# A nanobody against an Actinomycetes thioesterase family protein

Target, a thioesterase family protein from Actinomycetes: MGRWRLGLFTAEHHLAYYSELREGDSFSVHARVLDRSDKAVHMMTFLLDRERDRLSNTLEILLVHVDLEQRRATPLPRDIATALDGFLAMSAALGWDAPTCGAMRIRR

Starting nanobody, numbered sequentially along the chain: QVQLQESGGGLVQAGGSLRLSCAASGIIYNIDNAAWYRQTPGKQRERIAIIYFGGLPEYVDSVKGRFTISRDDAKNTMYLQMNSLIPEDTAVYYCNLLEYRRRDDERFWGRGTQVTVSS

Backbone model:
Amino acid sequence: MGRWRLGLFTAEHHLAYYSELREGDSFSVHARVLDRSDKAVHMMTFLLDRERDRLSNTLEILLVHVDLEQRRATPLPRDIATALDGFLAMSAALGWDAPTCGAMRIRR
Amino acid sequence: QVQLQESGGGLVQAGGSLRLSCAASGIIYNIDNAAWYRQTPGKQRERIAIIYFGGLPEYVDSVKGRFTISRDDAKNTMYLQMNSLIPEDTAVYYCNLLEYRRRDDERFWGRGTQVTVSS
Repeated sequence: MGRWRLGLFTAEHHLAYYSELREGDSFSVHARVLDRSDKAVHMMTFLLDRERDRLSNTLEILLVHVDLEQRRATPLPRDIATALDGFLAMSAALGWDAPTCGAMRIRR
Repeated sequence: QVQLQESGGGLVQAGGSLRLSCAASGIIYNIDNAAWYRQTPGKQRERIAIIYFGGLPEYVDSVKGRFTISRDDAKNTMYLQMNSLIPEDTAVYYCNLLEYRRRDDERFWGRGTQVTVSS
């Protein structure tokens, strides 16, 4: 009997490209947690081109926590859910709206 | 053609607040980032705040926690809320934006607005 595994599966994603990054360019990645449920996370990442001071892309993503053996969504571990709630609070305090596509949300 | 108009500068006592505005005309879909710079006589312009497309802001250490940059894309306007002002904040403040053009990105500058903080 193998041990059960848990995973985060991408349910949906929306990638928007605004400018090209080139080989060897400096970049940084920033992330916001937008929402979560018992089993899912909605977030956005921002890729910044540090050579040209511009946003290269955004990735809006829905992740679902999954029991890999049963192939079912399963509740997030408590420590992870607590950390996500912290990130949600940080995101809410930023005072600016993430540029979401408008078609992606956690189904409840 | 992008045109930038600053407003909201002036004289304020130390500890006070000002809100600077920068209205951009004719640009909606090509603006990558927008920023506030300041300059005192004899020194180079210093970028103090930038806001990227999507609303992500960054600040230099000397203004973190006191200044807040924001943008209102519906009004094509960028703001700088300046709180807890100190005499060292006295400068001409310039708004700036970067228009995205793959190879030939172009920066536009406002004419500047004076901020004077008296002790």

Every structure and every effect on binding described here was predicted by computation rather than measured.

## Around the target's Asp53 and Arg54

Trial 1 combined Asn33→Arg in CDR1, Tyr52→Ala in CDR2, and Leu98→Asp and Asp105→Val in CDR3, and the variant was predicted to bind more weakly than the starting nanobody. The binder's Tyr52 had rested against the target's Leu48, Asp53 and Arg54 and hydrogen-bonded to its Arg50. Asn33 had bonded to the backbone of target Asp53, and Asp105 had formed a salt bridge with target Arg54. The variant could not be placed reliably, and no single change could be blamed.

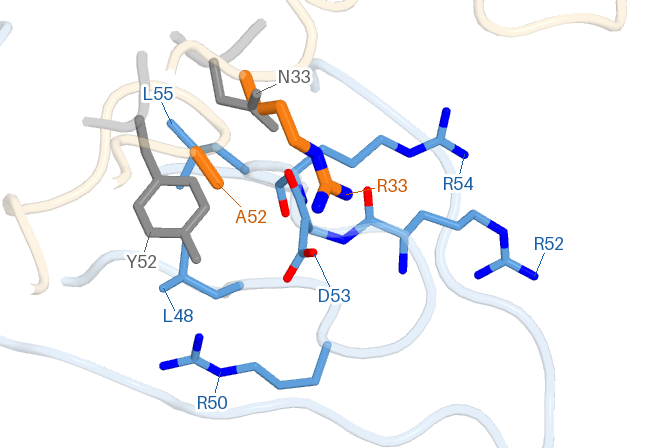
Tyr52→Ala and Asn33→Arg are laid onto the earlier pose, with old side chains gray, new ones orange, and target residues including Leu48, Asp53 and Arg54 blue. Throughout, dashed lines are the polar contacts of just the one model drawn; the text follows the consensus of the predictions, so the two can differ.

Trial 2, Arg102→Asp in CDR3, left predicted binding about the same. Neither side chain made a lasting contact with the target, which probably explains why reversing the charge mattered so little. The starting sequence remained the working design.

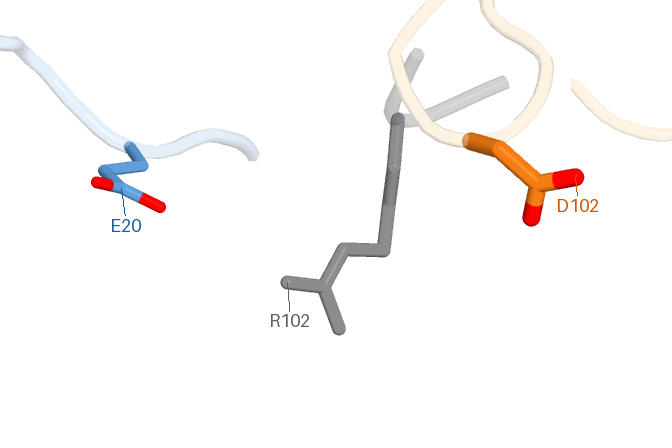
Arg102→Asp is shown with the target's Glu20.

In trial 3, Asn33→Trp, Tyr52→Lys, Tyr100→Trp and Asp105→Gln together had a negative predicted effect. The set removed the binder's ring at 52, the Asn33 side chain that reached the target backbone, and the charge paired with target Arg54. It also enlarged residue 100, which had leaned on that arginine. With no dependable pose, the new contacts were unknown.

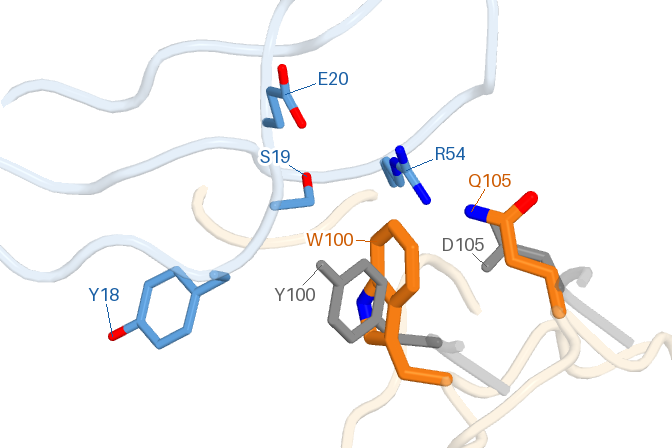
Tyr100→Trp and Asp105→Gln are overlaid on the earlier pose near the target's Tyr18, Glu20 and Arg54.

Trial 4 made the single CDR1 change Asp32→Ile, which was expected to hurt binding. The aspartate had lain against the target's Arg54, whereas the variant's placement was uncertain. An acid is plausibly a better neighbour for that positive side chain than a branched hydrocarbon.

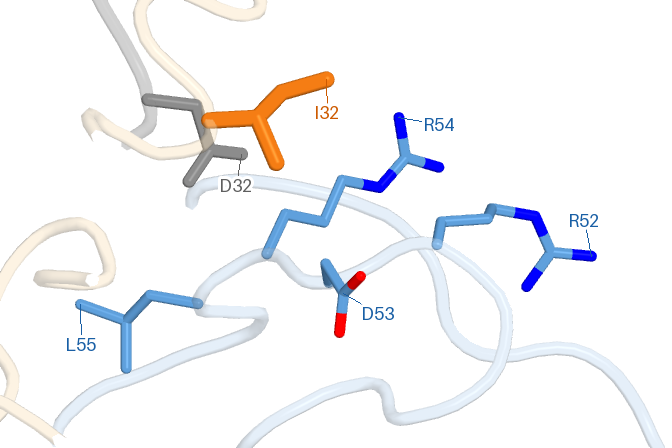
Asp32→Ile is laid onto the earlier pose beside the target's Arg52, Asp53, Arg54 and Leu55.

## CDR2 and the surface from target Tyr18 to Trp96

With Phe53→Lys in trial 5, the nanobody was predicted to bind much more tightly. Both side chains packed against the target's Tyr18, and the only other difference was that binder Leu56 lost touch with target Leu48, so the contacts did not explain the gain. Lysine can lay its methylenes on a ring while keeping its charge in water, which may have suited this spot. Lys53 entered the working design.

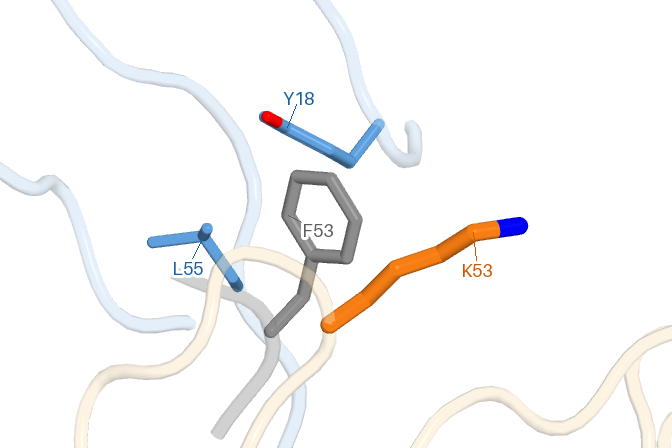
Phe53→Lys is shown with the target's Tyr18 and Leu55.

Trial 6, Gly55→Tyr, came out behind in the prediction. Glycine had only grazed the target's Trp96, while tyrosine lay against its His30 and Phe46, hydrogen-bonded to His30 and made a backbone hydrogen bond to Trp96. However, the pose shifted, and the binder's Leu56 came away from Phe46 and Trp96. The new contacts seem not to have repaid that displacement.

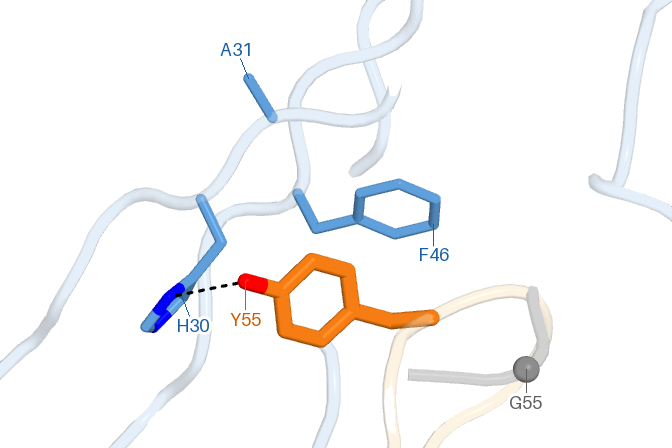
Gly55→Tyr appears near the target's His30, Ala31 and Phe46, with the old binder laid onto the new pose.

For Gly54→Tyr, in trial 7, the predicted effect was strongly negative. The glycine had sat just within reach of the target's Tyr18, Leu55, Asp97 and Pro99, and the new ring pressed against Tyr18 and Pro99. Those contacts gave no clear reason for so large a penalty, though a rigid ring may have fitted the space poorly.

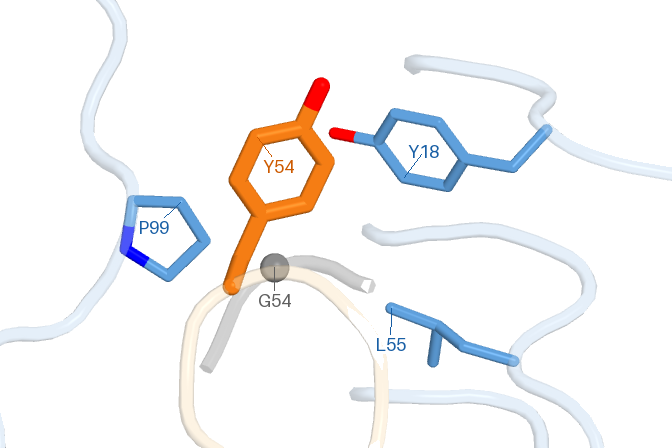
Gly54→Tyr is shown among the target's Tyr18, Leu55 and Pro99.

Trial 8 introduced Pro57→Phe, and the variant was predicted to bind more weakly. Proline had rested on the target's Trp96, but phenylalanine went to its Leu94. Although binder Ile51 picked up Trp96, Leu56 lost it, and Tyr52 lost its packing with target Asp53 and Arg54. Proline probably helped hold the loop in shape.

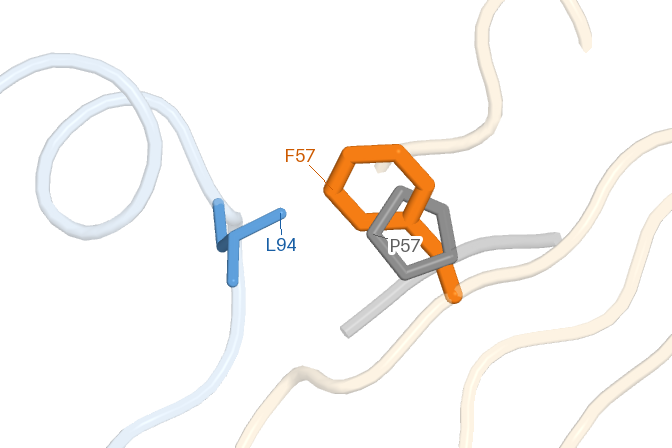
Pro57→Phe appears beside the target's Leu94, with the old binder laid onto the new pose.

Glu58→Thr, the change in trial 9, was expected to hurt. Glutamate had formed a salt bridge with the target's Arg50, and the short, neutral threonine found no stable partner. Binder Tyr52 also traded its hydrogen bond to Arg50 for one to target Asp53. Leaving the arginine without these partners was the likely cost.

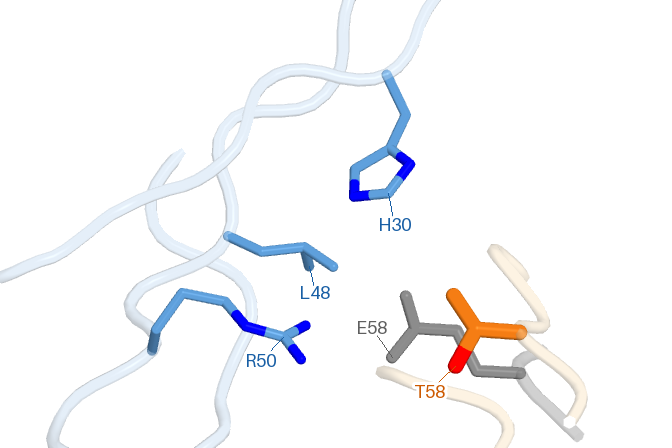
Glu58→Thr is shown with the target's His30, Leu48 and Arg50.

Trial 10, Leu56→Tyr, came out level in the prediction and was not kept. Leucine had touched the target's Phe46 and Trp96, and tyrosine reached its His30 and Leu48 as well. This largely hydrophobic patch apparently had room for a ring without rewarding the extra coverage.

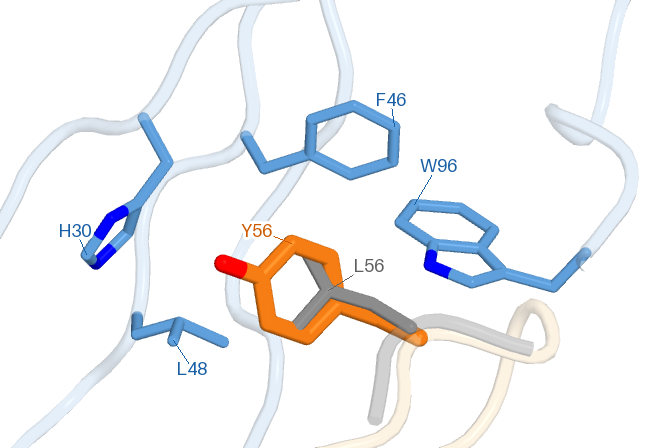
Leu56→Tyr is shown against the target's His30, Phe46, Leu48 and Trp96.

In trial 11, Gly54→Gln had a positive predicted effect. Glutamine settled against the target's Tyr18, Leu55 and Pro99, which glycine had scarcely reached, and binder Tyr52 gained a hydrogen bond to target Asp53. Given the result with tyrosine here, a slender, flexible side chain seemed able to fill the space where a ring could not do so comfortably. Gln54 joined Lys53 in the working design.

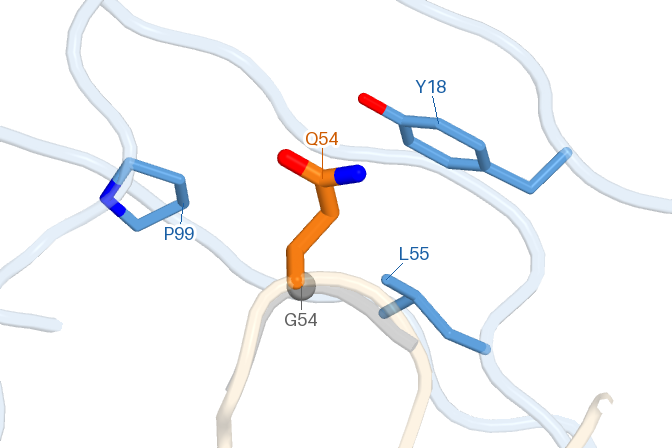
Gly54→Gln is shown among the target's Tyr18, Leu55 and Pro99.

## The CDR2 core and the CDR3 rim

Trial 12 brought together Asn30→Gly, Ile50→Leu, Tyr52→Phe and Leu98→Ala, and came out ahead in the prediction. Phe52 gave up the tyrosine's hydrogen bonds but kept its packing and added the target's Leu55. Binder Leu50 sat against target Asp53, which isoleucine had only brushed. Nearby, binder Asn33 also packed against Asp53, and Asp32 gained a salt bridge with target Arg54. Binder residues 30 and 98 had little or no contact before or after. A closer fit along this target strand may have been responsible, but no change was isolated, and all four passed into the working design.

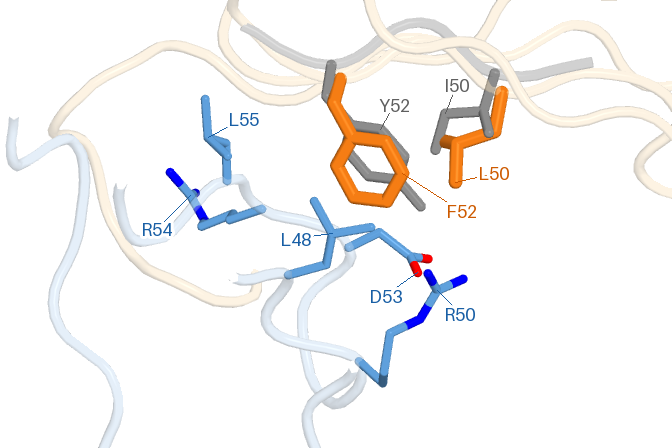
Tyr52→Phe and Ile50→Leu are shown with the target's Leu48, Arg50, Asp53, Arg54 and Leu55.

After Leu56→Lys in trial 13, the nanobody was predicted to bind far more weakly. In the working design, leucine by then nestled among the target's His30, Phe46, Leu48 and Trp96, and the lysine variant yielded no trustworthy pose. Since tyrosine had been tolerated, the likely problem was burying a charge in that patch.

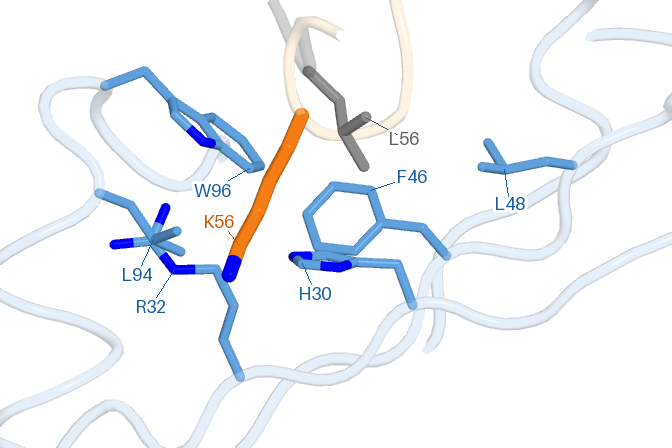
Leu56→Lys is overlaid on the earlier pose among target residues including His30, Phe46, Leu48 and Trp96.

Trial 14 combined Phe52→Tyr, Lys53→Phe, Leu56→Ile and Glu58→Asp, with a negative predicted effect. Tyr52 regained its hydrogen bond to the target's Arg50 but lost its Leu55, and Asp58 preserved the salt bridge. Ile56 kept target Phe46 and Trp96 while exchanging His30 and Leu48 for Leu55. Phe53 still met target Tyr18, though binder Tyr100 let go of it. Undoing the favourable Lys53 was a natural suspect, but this set could not separate the causes.

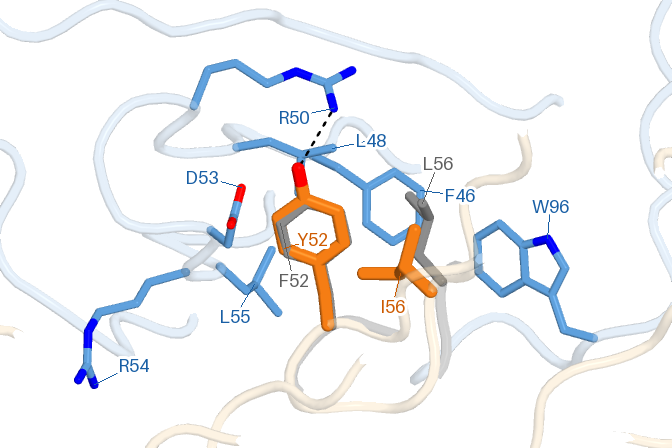
Phe52→Tyr and Leu56→Ile are shown with target residues including Phe46, Arg50, Leu55 and Trp96.

Tyr100→Val in trial 15 made no appreciable difference to predicted binding. This CDR3 tyrosine had lain against the target's Tyr18 and hydrogen-bonded to its backbone. Valine merely skimmed target Arg54, to which binder Glu99 gained a backbone hydrogen bond. Either the tyrosine's contacts were worth little or the new bond offset them. The working design kept Tyr100.

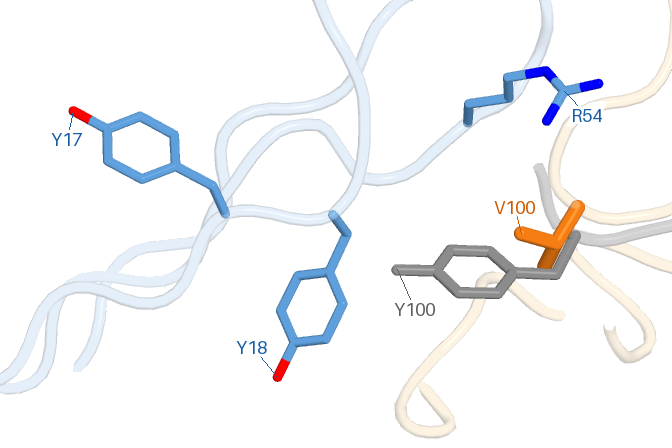
Tyr100→Val is shown with the target's Tyr17, Tyr18 and Arg54.

Trial 16 made the changes Lys53→Arg, Gln54→Arg, Leu56→Trp and Arg103→Lys, and fell behind in the prediction. The larger CDR2 side chains touched more of the target: residue 53 added Leu55, residue 54 hydrogen-bonded to Tyr18, and residue 56 reached Arg32. In CDR3, Lys103 made no lasting contact, and Asp104 switched its salt bridge from the target's Arg22 to its Arg54. Crowding or added positive charge may have outweighed the gains, but the contacts did not settle it.

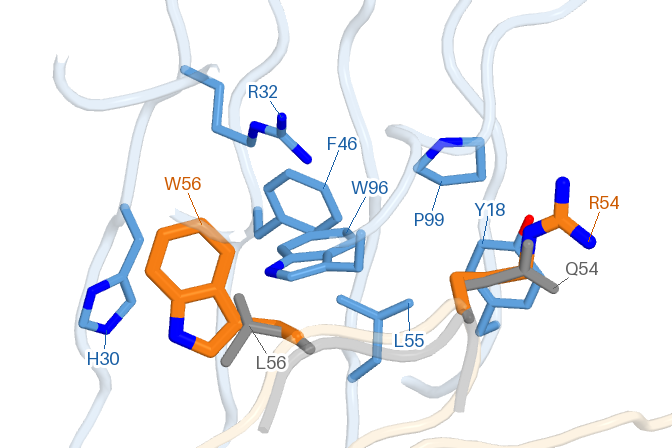
Leu56→Trp and Gln54→Arg are shown with target residues including Tyr18, Arg32, Phe46 and Trp96.

The predicted effect of Gly55→Asn, in trial 17, was neutral, and glycine stayed. Asparagine, like glycine, only brushed the target's Trp96. The position seemed to accept a modest side chain, whereas the bulky tyrosine had moved the binder.

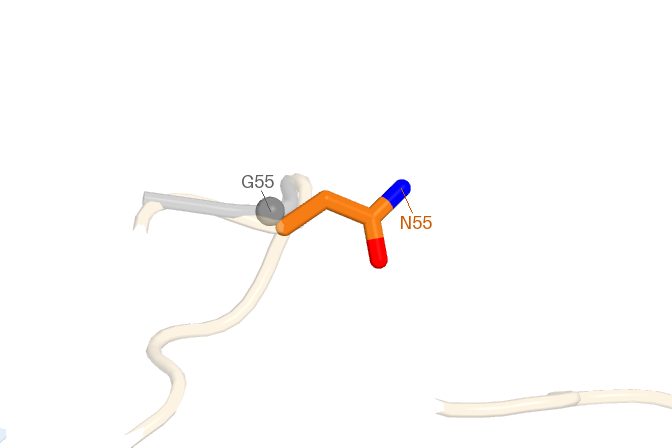
Gly55→Asn is shown with no target residue close enough to be drawn.

In trial 18, Leu50→Ile, Phe52→Tyr, Glu99→Ile and Arg101→Asp were together expected to hurt. Binder residues 50 and 33 loosened their packing against target Asp53, and Tyr52 again bonded to target Arg50 while losing Leu55. The two changed CDR3 residues lost their faint contact with target Arg54, and binder Tyr100 left target Tyr18. The result was consistent with a preference for Leu50 and Phe52, although the CDR3 changes could also have contributed.

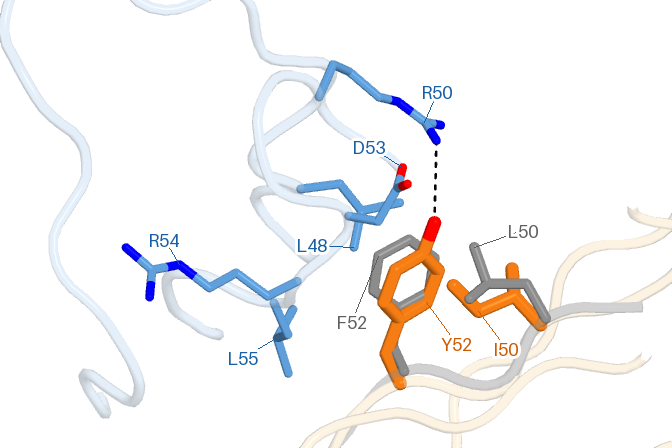
Phe52→Tyr and Leu50→Ile are shown with the target's Leu48, Arg50, Asp53, Arg54 and Leu55.

Trial 19 combined Asp32→Tyr, Phe52→Leu, Tyr100→Leu and Arg103→Phe, and the variant was predicted to bind much more weakly. It lacked the acid paired with target Arg54, the ring spanning target Leu48 and Asp53 to Leu55, and the tyrosine on target Tyr18. No reliable pose emerged. Because valine had been tolerated at binder position 100, the changes at 32 and 52 were likelier causes, though neither was tested alone.

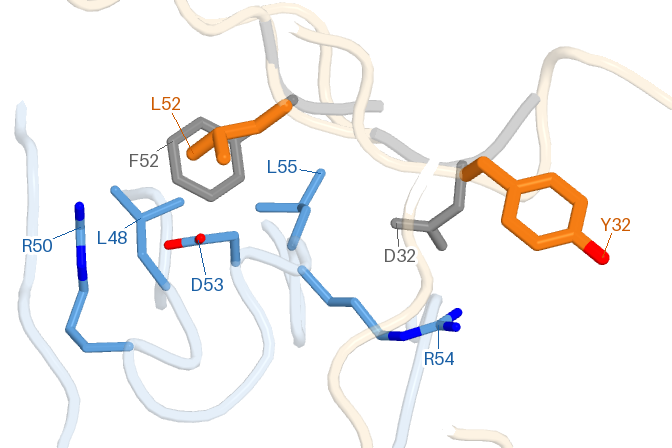
Phe52→Leu and Asp32→Tyr are laid onto the earlier pose near target residues including Leu48, Asp53, Arg54 and Leu55.

## The interface as a whole

The best design was the one from trial 12, predicted to bind far more tightly than the start. It carried Asn30→Gly, Ile50→Leu, Tyr52→Phe, Phe53→Lys, Gly54→Gln and Leu98→Ala.

Final sequence: QVQLQESGGGLVQAGGSLRLSCAASGIIYGIDNAAWYRQTPGKQRERIALIFKQGLPEYVDSVKGRFTISRDDAKNTMYLQMNSLIPEDTAVYYCNLAEYRRRDDERFWGRGTQVTVSS

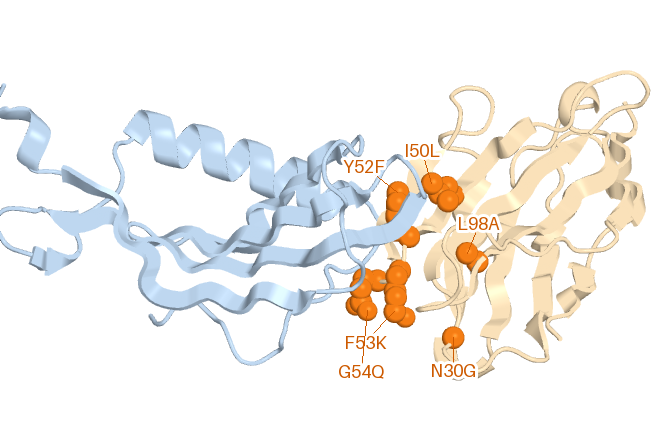
The whole final complex is shown with the target pale blue, the binder pale orange and the side chains that differ from the start as orange spheres.

The predictions favoured an interface carried by CDR2. The clearest gains came from lysine at binder position 53, against the target's Tyr18, and glutamine at 54, among its Tyr18, Leu55 and Pro99. The target's Phe46 and Trp96 patch suited leucine or tyrosine at 56, flanked by a small residue at 55 and proline at 57. The target's Arg50 and Arg54 were best met by acids at 58 and 32, respectively. Phenylalanine at 52 and leucine at 50 were favoured beside target Asp53, though only as part of grouped changes.

CDR3 positions 100 and 102 each tolerated a substitution, but the core was less forgiving. The predictions argued against a positive charge at 56, a bulky ring at 54, 55 or 57, and removing the acids at 32 and 58. They favoured side chains that fitted the existing pose over larger ones that simply touched more of the target.